Designing a minibinder against a Hymenobacter lipocalin-like protein

The target is a lipocalin-like domain-containing protein from Hymenobacter, or possibly one domain of it. The site combines a largely hydrophobic helix near its N-terminus with a surface of strands and loops. The binder is an 86-residue minibinder with three helices. Every structure here is computed, and every binding outcome is inferred from those models rather than measured.

Target sequence: MKVLSYASLVLAATLFSACAKQDVAPEQASVVGSWQWQSSFCGWGGASSPATTGTSRQLLIGADGQAKMLENGVLRYTTPYVLSRHTSRLKNQEADFITFTAQQREYMVELNLQTRTLSLADDAYDGCSETYASANL

Starting binder: SEIEELLEEIEKIIKENKDDDDIQFIAQNLAVTLSQAEEEYKKKKKKSKKSKEAEKKFEEQIISILKNYLSIFKSVVKEKKKKKQQ

Here is the predicted structure of the unmutated complex.
């Protein structure tokens, strides 16, 4: 008999807990998942990547309102996050934002569903940006 | 199958570390990721009659997801054991 759902098999192995009742818009819900760091770029400072730093990073964004950052397989931090939509100073139009509340750090977040890439960027000239690829590709 | 073998390894890690909040978070993250892939597959299957090709791509996607998360689970468990011995 084939299993009805692989997700259900994994959930059966876990302790059931009440999920956070965060009301997230359908488009913002798609940021949930595992994101592999591909590169960072700062205005005048240049680019960095796993190849240039010898460091791998994975950002796990959970549906429960928590995010975790792993660096070289070591859990570096856990932070609550909040999604919002407001005017971007850089683009002069509405954009999506993610705030990692423990770090008190807000990023403009862009999701390309076709390429399954996630961009986190400072909403500022001369700021930094980070690009992640879905680990599911 | 490869999927069954990967699931067995992952389930063993989850059960052996059931009281670890980080392992529980990662497991729930995996479950959500698998659910999203399954929902995408269901939508594509409903719109297309090319079910054999879609099923093959879906199975490859599931294998890729499971391999990635298994690597994460192993790395996190290994690091936690290392800290315990220090």
């Amino acid at each position: 008999m084939k299993v009805l759902s692989y997700a259900s098999l994994v959930l059966a192995a876990t302790l059931f807990s009440a999920c956070a009742k965060q009301d997230v818009a359908p488009e913002q819900a798609s940021v949930v998942g595992s994101w592999q760091w591909q590169s960072s770029f700062c205005g005048w400072g240049g680019a960095s990547s796993p190849a240039t730093t010898g460091t791998s990073r994975q950002l796990l964004i959970g549906a429960d309102g928590q995010a975790k950052m792993l660096e070289n397989g070591v859990l570096r931090y856990t932070t609550p996050y909040v999604l919002s939509r407001h005017t971007s100073r850089l683009k002069n139009q509405e954009a999506d934002f993610i705030t990692f509340t423990a770090q008190q750090r807000e990023y403009m977040v862009e999701l390309n569903l076709q390429t399954r890439t996630l961009s986190l960027a400072d909403d500022a000239y001369d700021g930094c940006s980070e690009t992640y690829a879905s680990a599911n590709l | 199958s490869e999927i069954e073998e990967l699931l067995e390894e992952i389930e063993k890690i989850i059960k052996e570390n059931k009281d670890d909040d980080d392992i529980q978070f990662i497991a729930q993250n995996l479950a959500v990721t698998l659910s999203q892939a399954e929902e995408e597959y269901k939508k594509k299957k409903k719109k297309s009659k090319k079910s054999k090709e879609a099923e093959k791509k879906f199975e490859e996607q599931i294998i890729s997801i499971l391999k990635n998360y298994l690597s994460i689970f192993k790395s996190v468990v290994k690091e936690k054991k290392k800290k315990k011995q220090q």

Each mutant is made from, and compared with, the best design so far, called the incumbent.

What does I72N do? In the binder's third helix, Ile72 rests against Gln58 on a target strand.

Result: Predicted binding is weaker, and the starting design remains the incumbent. The mutant cannot be placed reliably on the target, so its contacts are unknown. Polar asparagine may be a poor substitute for isoleucine's nonpolar bulk against the strand.

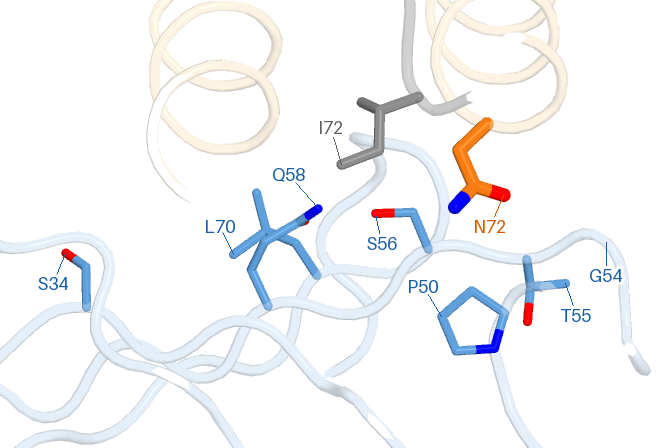
I72N near target Gln58 and Leu70, with the old side chain gray, the new one orange and target residues blue. Only one of the repeated predictions is pictured each time, with dashes for its possible hydrogen bonds; some don't hold up in repeat predictions, and the text doesn't count them.

What happens when E38I and E79Y are made together? Binder Glu38, in the second helix, hydrogen-bonds to target Ser5 and the backbone of Tyr6 and Ala7. Binder Glu79, in the third, touches target Val74.

Result: The pair is a predicted loss and is dropped. No dependable binding arrangement emerges. Glutamate suits the exposed backbone NH groups at the start of a helix, and isoleucine's side chain cannot bond to them, but the bulky tyrosine could also be responsible.

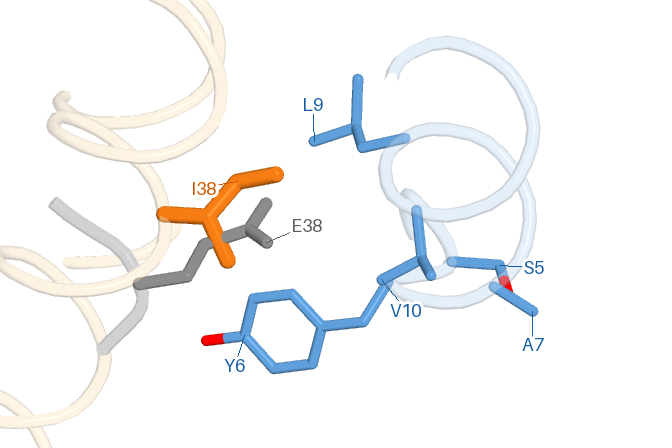
E38I beside target Ser5, Tyr6 and Ala7.

How does E40I fare? Glu40, in the binder's second helix, forms a salt bridge with target Arg116.

Result: The predicted effect is negative, so Glu40 stays. The modelled complex is too uncertain to read contacts from. Isoleucine has no charge to offer arginine, which makes loss of the salt bridge a likely cause.

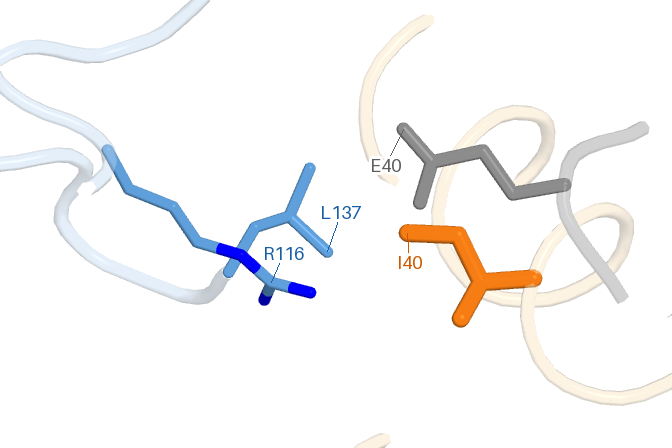
E40I with target Arg116 and Leu137.

What follows from F25W? Phe25, in the binder's second helix, lies across target Leu60, Gly62, Asp64, Gln66 and Lys68.

Result: This is a large predicted gain, and the mutant becomes the incumbent. Trp25 keeps the same neighbours and adds a hydrogen bond to target Asp64. Tryptophan probably suits this mixed patch because its broad ring can cover the space over the glycine, while its NH supplies a donor that phenylalanine lacks.

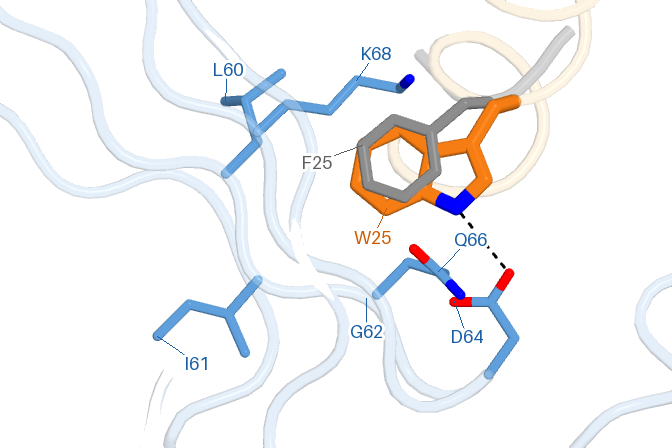
F25W among target Leu60, Gly62, Asp64, Gln66 and Lys68.

What about I3V with E38T? Ile3, in the binder's first helix, touches target Tyr6. Binder Glu38 lies against target Ser5 and Tyr6 and hydrogen-bonds to the start of that helix.

Result: Predicted binding is about the same, and the incumbent stands. Neither shorter side chain holds a steady contact. The binder shifts, taking its Leu7 off target Tyr6 and its Glu11 and Ile14 off target Ala13. The contacts do not explain why these losses are tolerated.

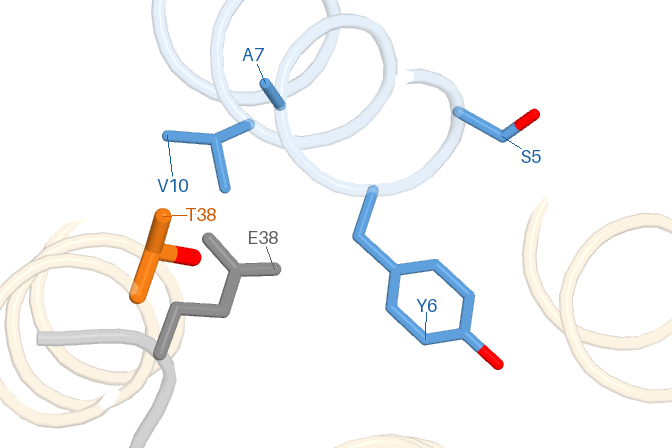
E38T near target Ser5, Tyr6, Ala7 and Val10.

How do L34I and E79Q act together? Leu34, in the binder's second helix, sits against target Tyr6 and Ala7, while binder Glu79 meets target Val74.

Result: Predicted binding is stronger, and both changes carry forward with F25W. Ile34 retains leucine's partners. Gln79 keeps target Val74 and also reaches Leu75, hydrogen-bonding to its backbone, while binder Glu38 loses its bond to target Ala7. Glutamine's amide can donate to a backbone carbonyl as glutamate cannot, which may help, but neither change is tested alone.

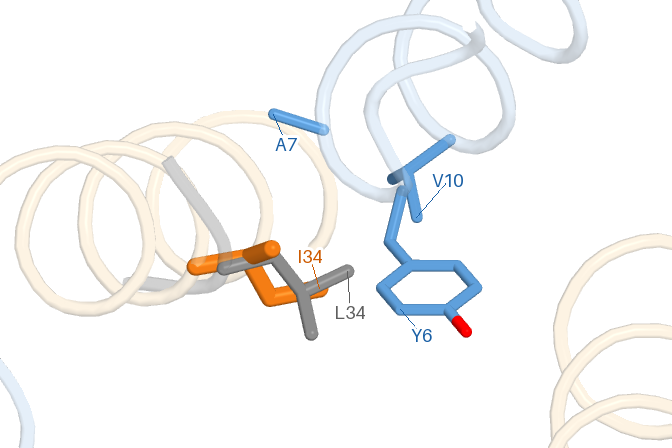
L34I against target Tyr6, Ala7 and Val10.

What is the effect of A31P with Q61A? Ala31, in the binder's second helix, nestles against target Val10 and Leu11. Gln61, in its third, only grazes target Arg116 and Asn136.

Result: The predicted effect is negative, and neither change is kept. Pro31 touches the same residues as alanine, and Ala61 brushes target Asn136, but binder Ile14 and Lys15 lose target Ala13. Proline lacks a backbone NH and may distort its helix, although a cost from shortening residue 61 cannot be excluded.

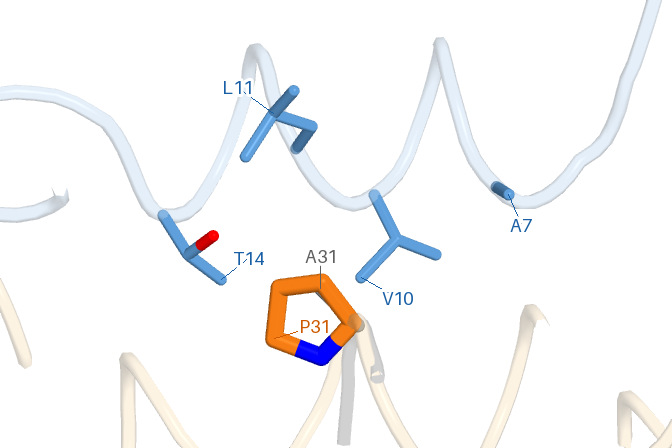
A31P facing target Ala7, Val10, Leu11 and Thr14.

What comes of E11Q with S75A? Glu11, in the binder's first helix, contacts target Ala13, and Ser75, in its third, contacts Gly73 in a target loop.

Result: The pair gives a predicted loss and is set aside. Both contacts survive, and Gln11 even adds a hydrogen bond to the backbone of target Leu9, so the contacts do not account for the outcome.

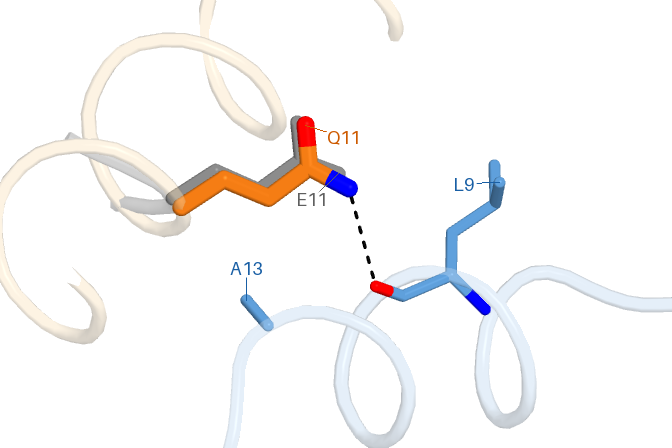
E11Q with target Leu9 and Ala13.

What does S64Q do? Ser64, in the binder's third helix, has only marginal contact with target Ala135 and Asn136.

Result: The predicted effect is neutral, leaving the incumbent in place. Gln64 finds no lasting partner, though elsewhere binder Glu55 forms a salt bridge with target Lys2. The longer side chain may simply turn toward solvent.

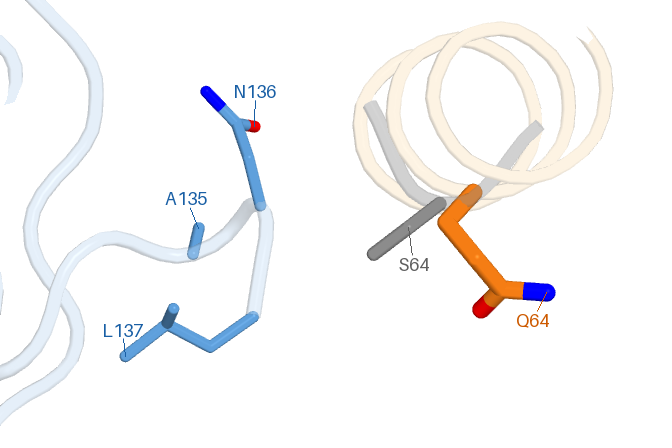
S64Q near target Ala135, Asn136 and Leu137.

How does E11L compare? It replaces the binder's charged Glu11, beside target Ala13, with a hydrophobic residue.

Result: Predicted binding is essentially unchanged, and Glu11 stays. Leu11 only skims target Leu9, Val10 and Ala13. Binder Glu38 regains its backbone bond to target Ala7, while binder Gln36 loses one to target Ala29. Leucine probably buries too little surface here to benefit from its nonpolar neighbours.

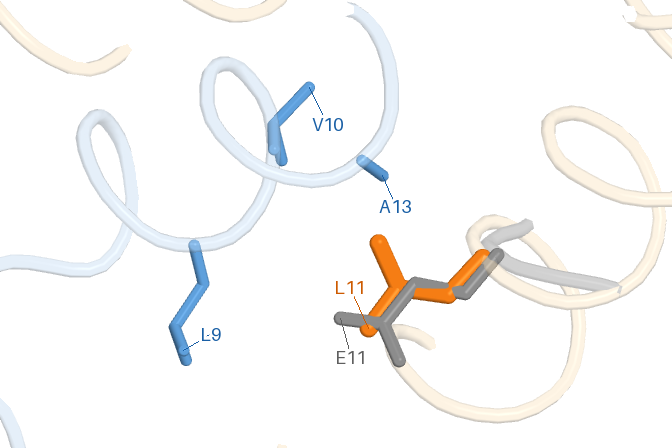
E11L alongside target Leu9, Val10 and Ala13.

What happens with Q61R? Binder Gln61 lies just within reach of target Arg116 and Asn136.

Result: The predicted effect is positive, and Q61R joins the incumbent. Arg61 settles against target Asn136, and binder Glu38 recovers its bond to the backbone of target Ala7. Arginine's reach may improve packing enough to outweigh having its positive charge near target Arg116, but that explanation is tentative.

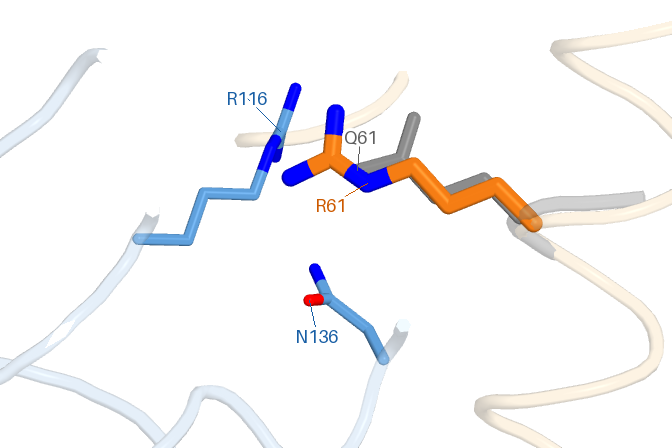
Q61R with target Arg116 and Asn136.

What is the effect of E5D? Glu5, in the binder's first helix, has no persistent contact with the target.

Result: Predicted binding stays level, and the change is not adopted. Asp5 also has no partner. Elsewhere, binder Gln28 hydrogen-bonds to target Gln22, binder Ile72 trades target Leu70 for Leu60, and binder Arg61 leaves target Asn136. Keeping the same charge away from the interface plausibly matters little, and the Asn136 contact seems not to be the whole reason for arginine's benefit.

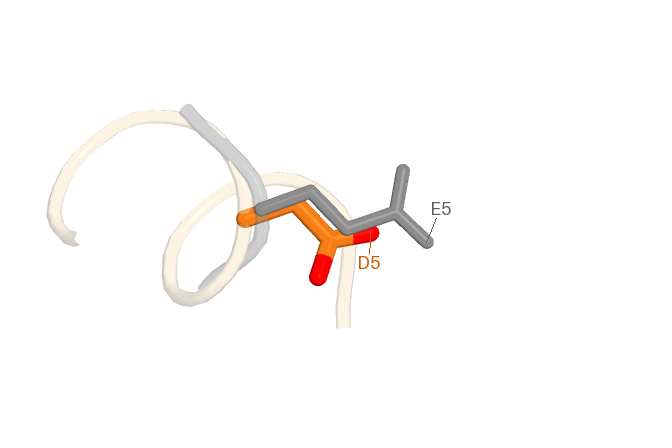
E5D, with no target residue close enough to draw.

How does S35A fare? Ser35, in the binder's second helix, lightly brushes target Ala7.

Result: There is no clear predicted gain or loss, so Ser35 remains. Ala35 makes the same faint contact, and binder Ile72 loses target Leu70. The serine hydroxyl appears to contribute little.

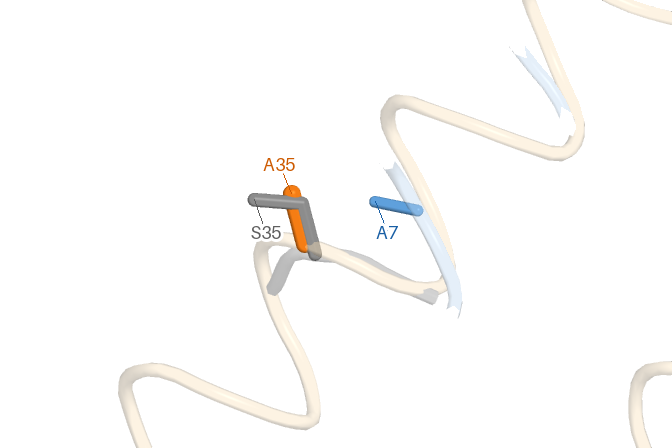
S35A beside target Ala7.

What if E5D and S35A are combined? In the incumbent, Glu5 has no steady partner and Ser35 only grazes target Ala7.

Result: The predicted effect is again neutral, and the incumbent holds. Asp5 stays clear of the target, Ala35 still grazes it, and binder Ile72 loses target Leu70. These peripheral changes show no sign of cooperating.

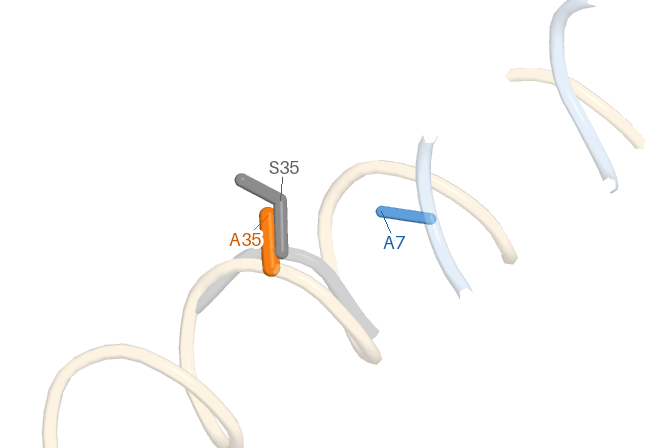
S35A in the double mutant, with target Ala7.

What does E11Q do by itself? Binder Glu11 still rests against target Ala13.

Result: Predicted binding is about the same, and the change is not kept. Gln11 retains target Ala13 and again bonds to the backbone of target Leu9, while binder Arg61 and Ile72 lose target Asn136 and Leu70, respectively. This points to S75A as the likelier cause of the earlier paired loss, though the incumbent has since acquired Arg61 and S75A is not tested alone.

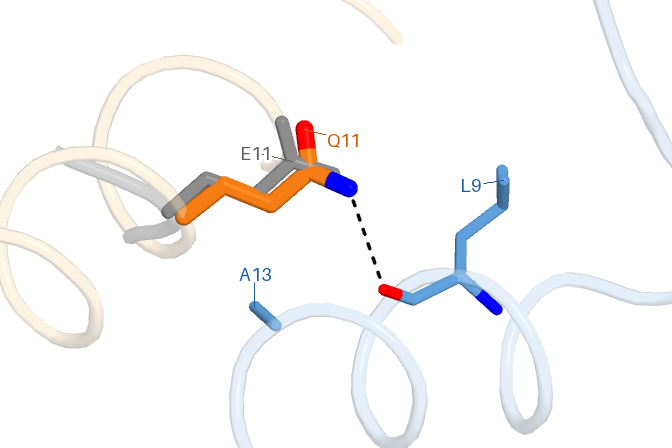
E11Q as a single change, near target Leu9 and Ala13.

What follows from E39A? Glu39, in the binder's second helix, makes no stable contact with the target.

Result: Predicted binding hardly differs, and the incumbent is retained. Ala39 has no partner either. Binder Gln28 loses target Phe16, and binder Ile72 moves from target Leu70 to Leu60. Because a helix turns about 100 degrees per residue, position 39 can plausibly face away while both its neighbours engage the target.

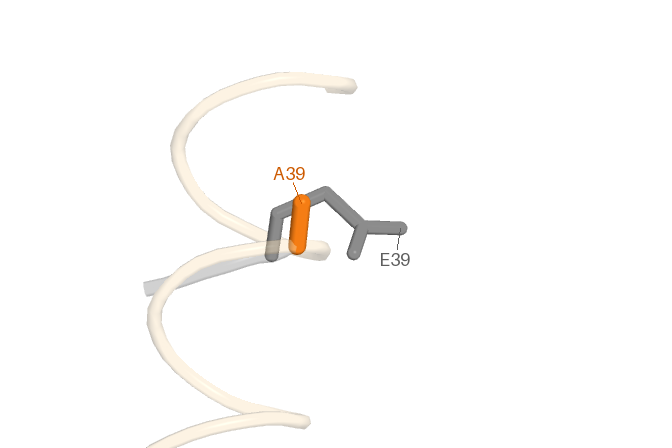
E39A, with no target residue near enough to appear.

The best design overall carries F25W, L34I, Q61R and E79Q. Its predicted binding is far stronger than that of the starting design, and its interface is modelled with confidence.

Final binder: SEIEELLEEIEKIIKENKDDDDIQWIAQNLAVTISQAEEEYKKKKKKSKKSKEAEKKFEERIISILKNYLSIFKSVVKQKKKKKQQ

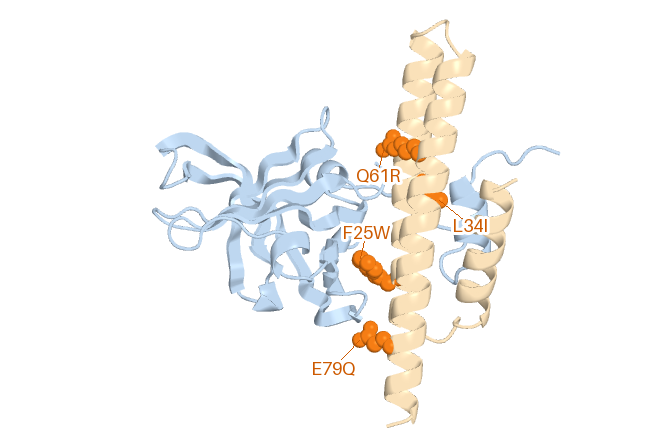
The final complex, with the target pale blue, the binder pale orange and the side chains changed by F25W, L34I, Q61R and E79Q as orange spheres.

What, then, does this target want from a binder? Above all, the predictions favor tryptophan at binder position 25, covering the patch from target Leu60 to Lys68 and hydrogen-bonding to Asp64. They also favor nonpolar Ile72 against target Gln58, acidic Glu40 opposite target Arg116, and the long Arg61 near target Asn136. Binder Ile34, against target Tyr6 and Ala7, and binder Gln79, bonded to the backbone of target Leu75, are favored as a pair. In the final model, binder Leu30, Ala31, Phe58 and Ile62 give the target's N-terminal helix a nonpolar surface, and binder Asp22 pairs with target Lys68, though their separate contributions are untested.

The predictions argue against asparagine at binder position 72 and isoleucine at 40. Paired changes also suggest caution with A31P and Q61A, with E38I and E79Y, and with S75A. The single changes tried at positions 5, 11, 35, 39 and 64 make little predicted difference, and position 11 shows that an extra hydrogen bond in a model need not bring a predicted gain.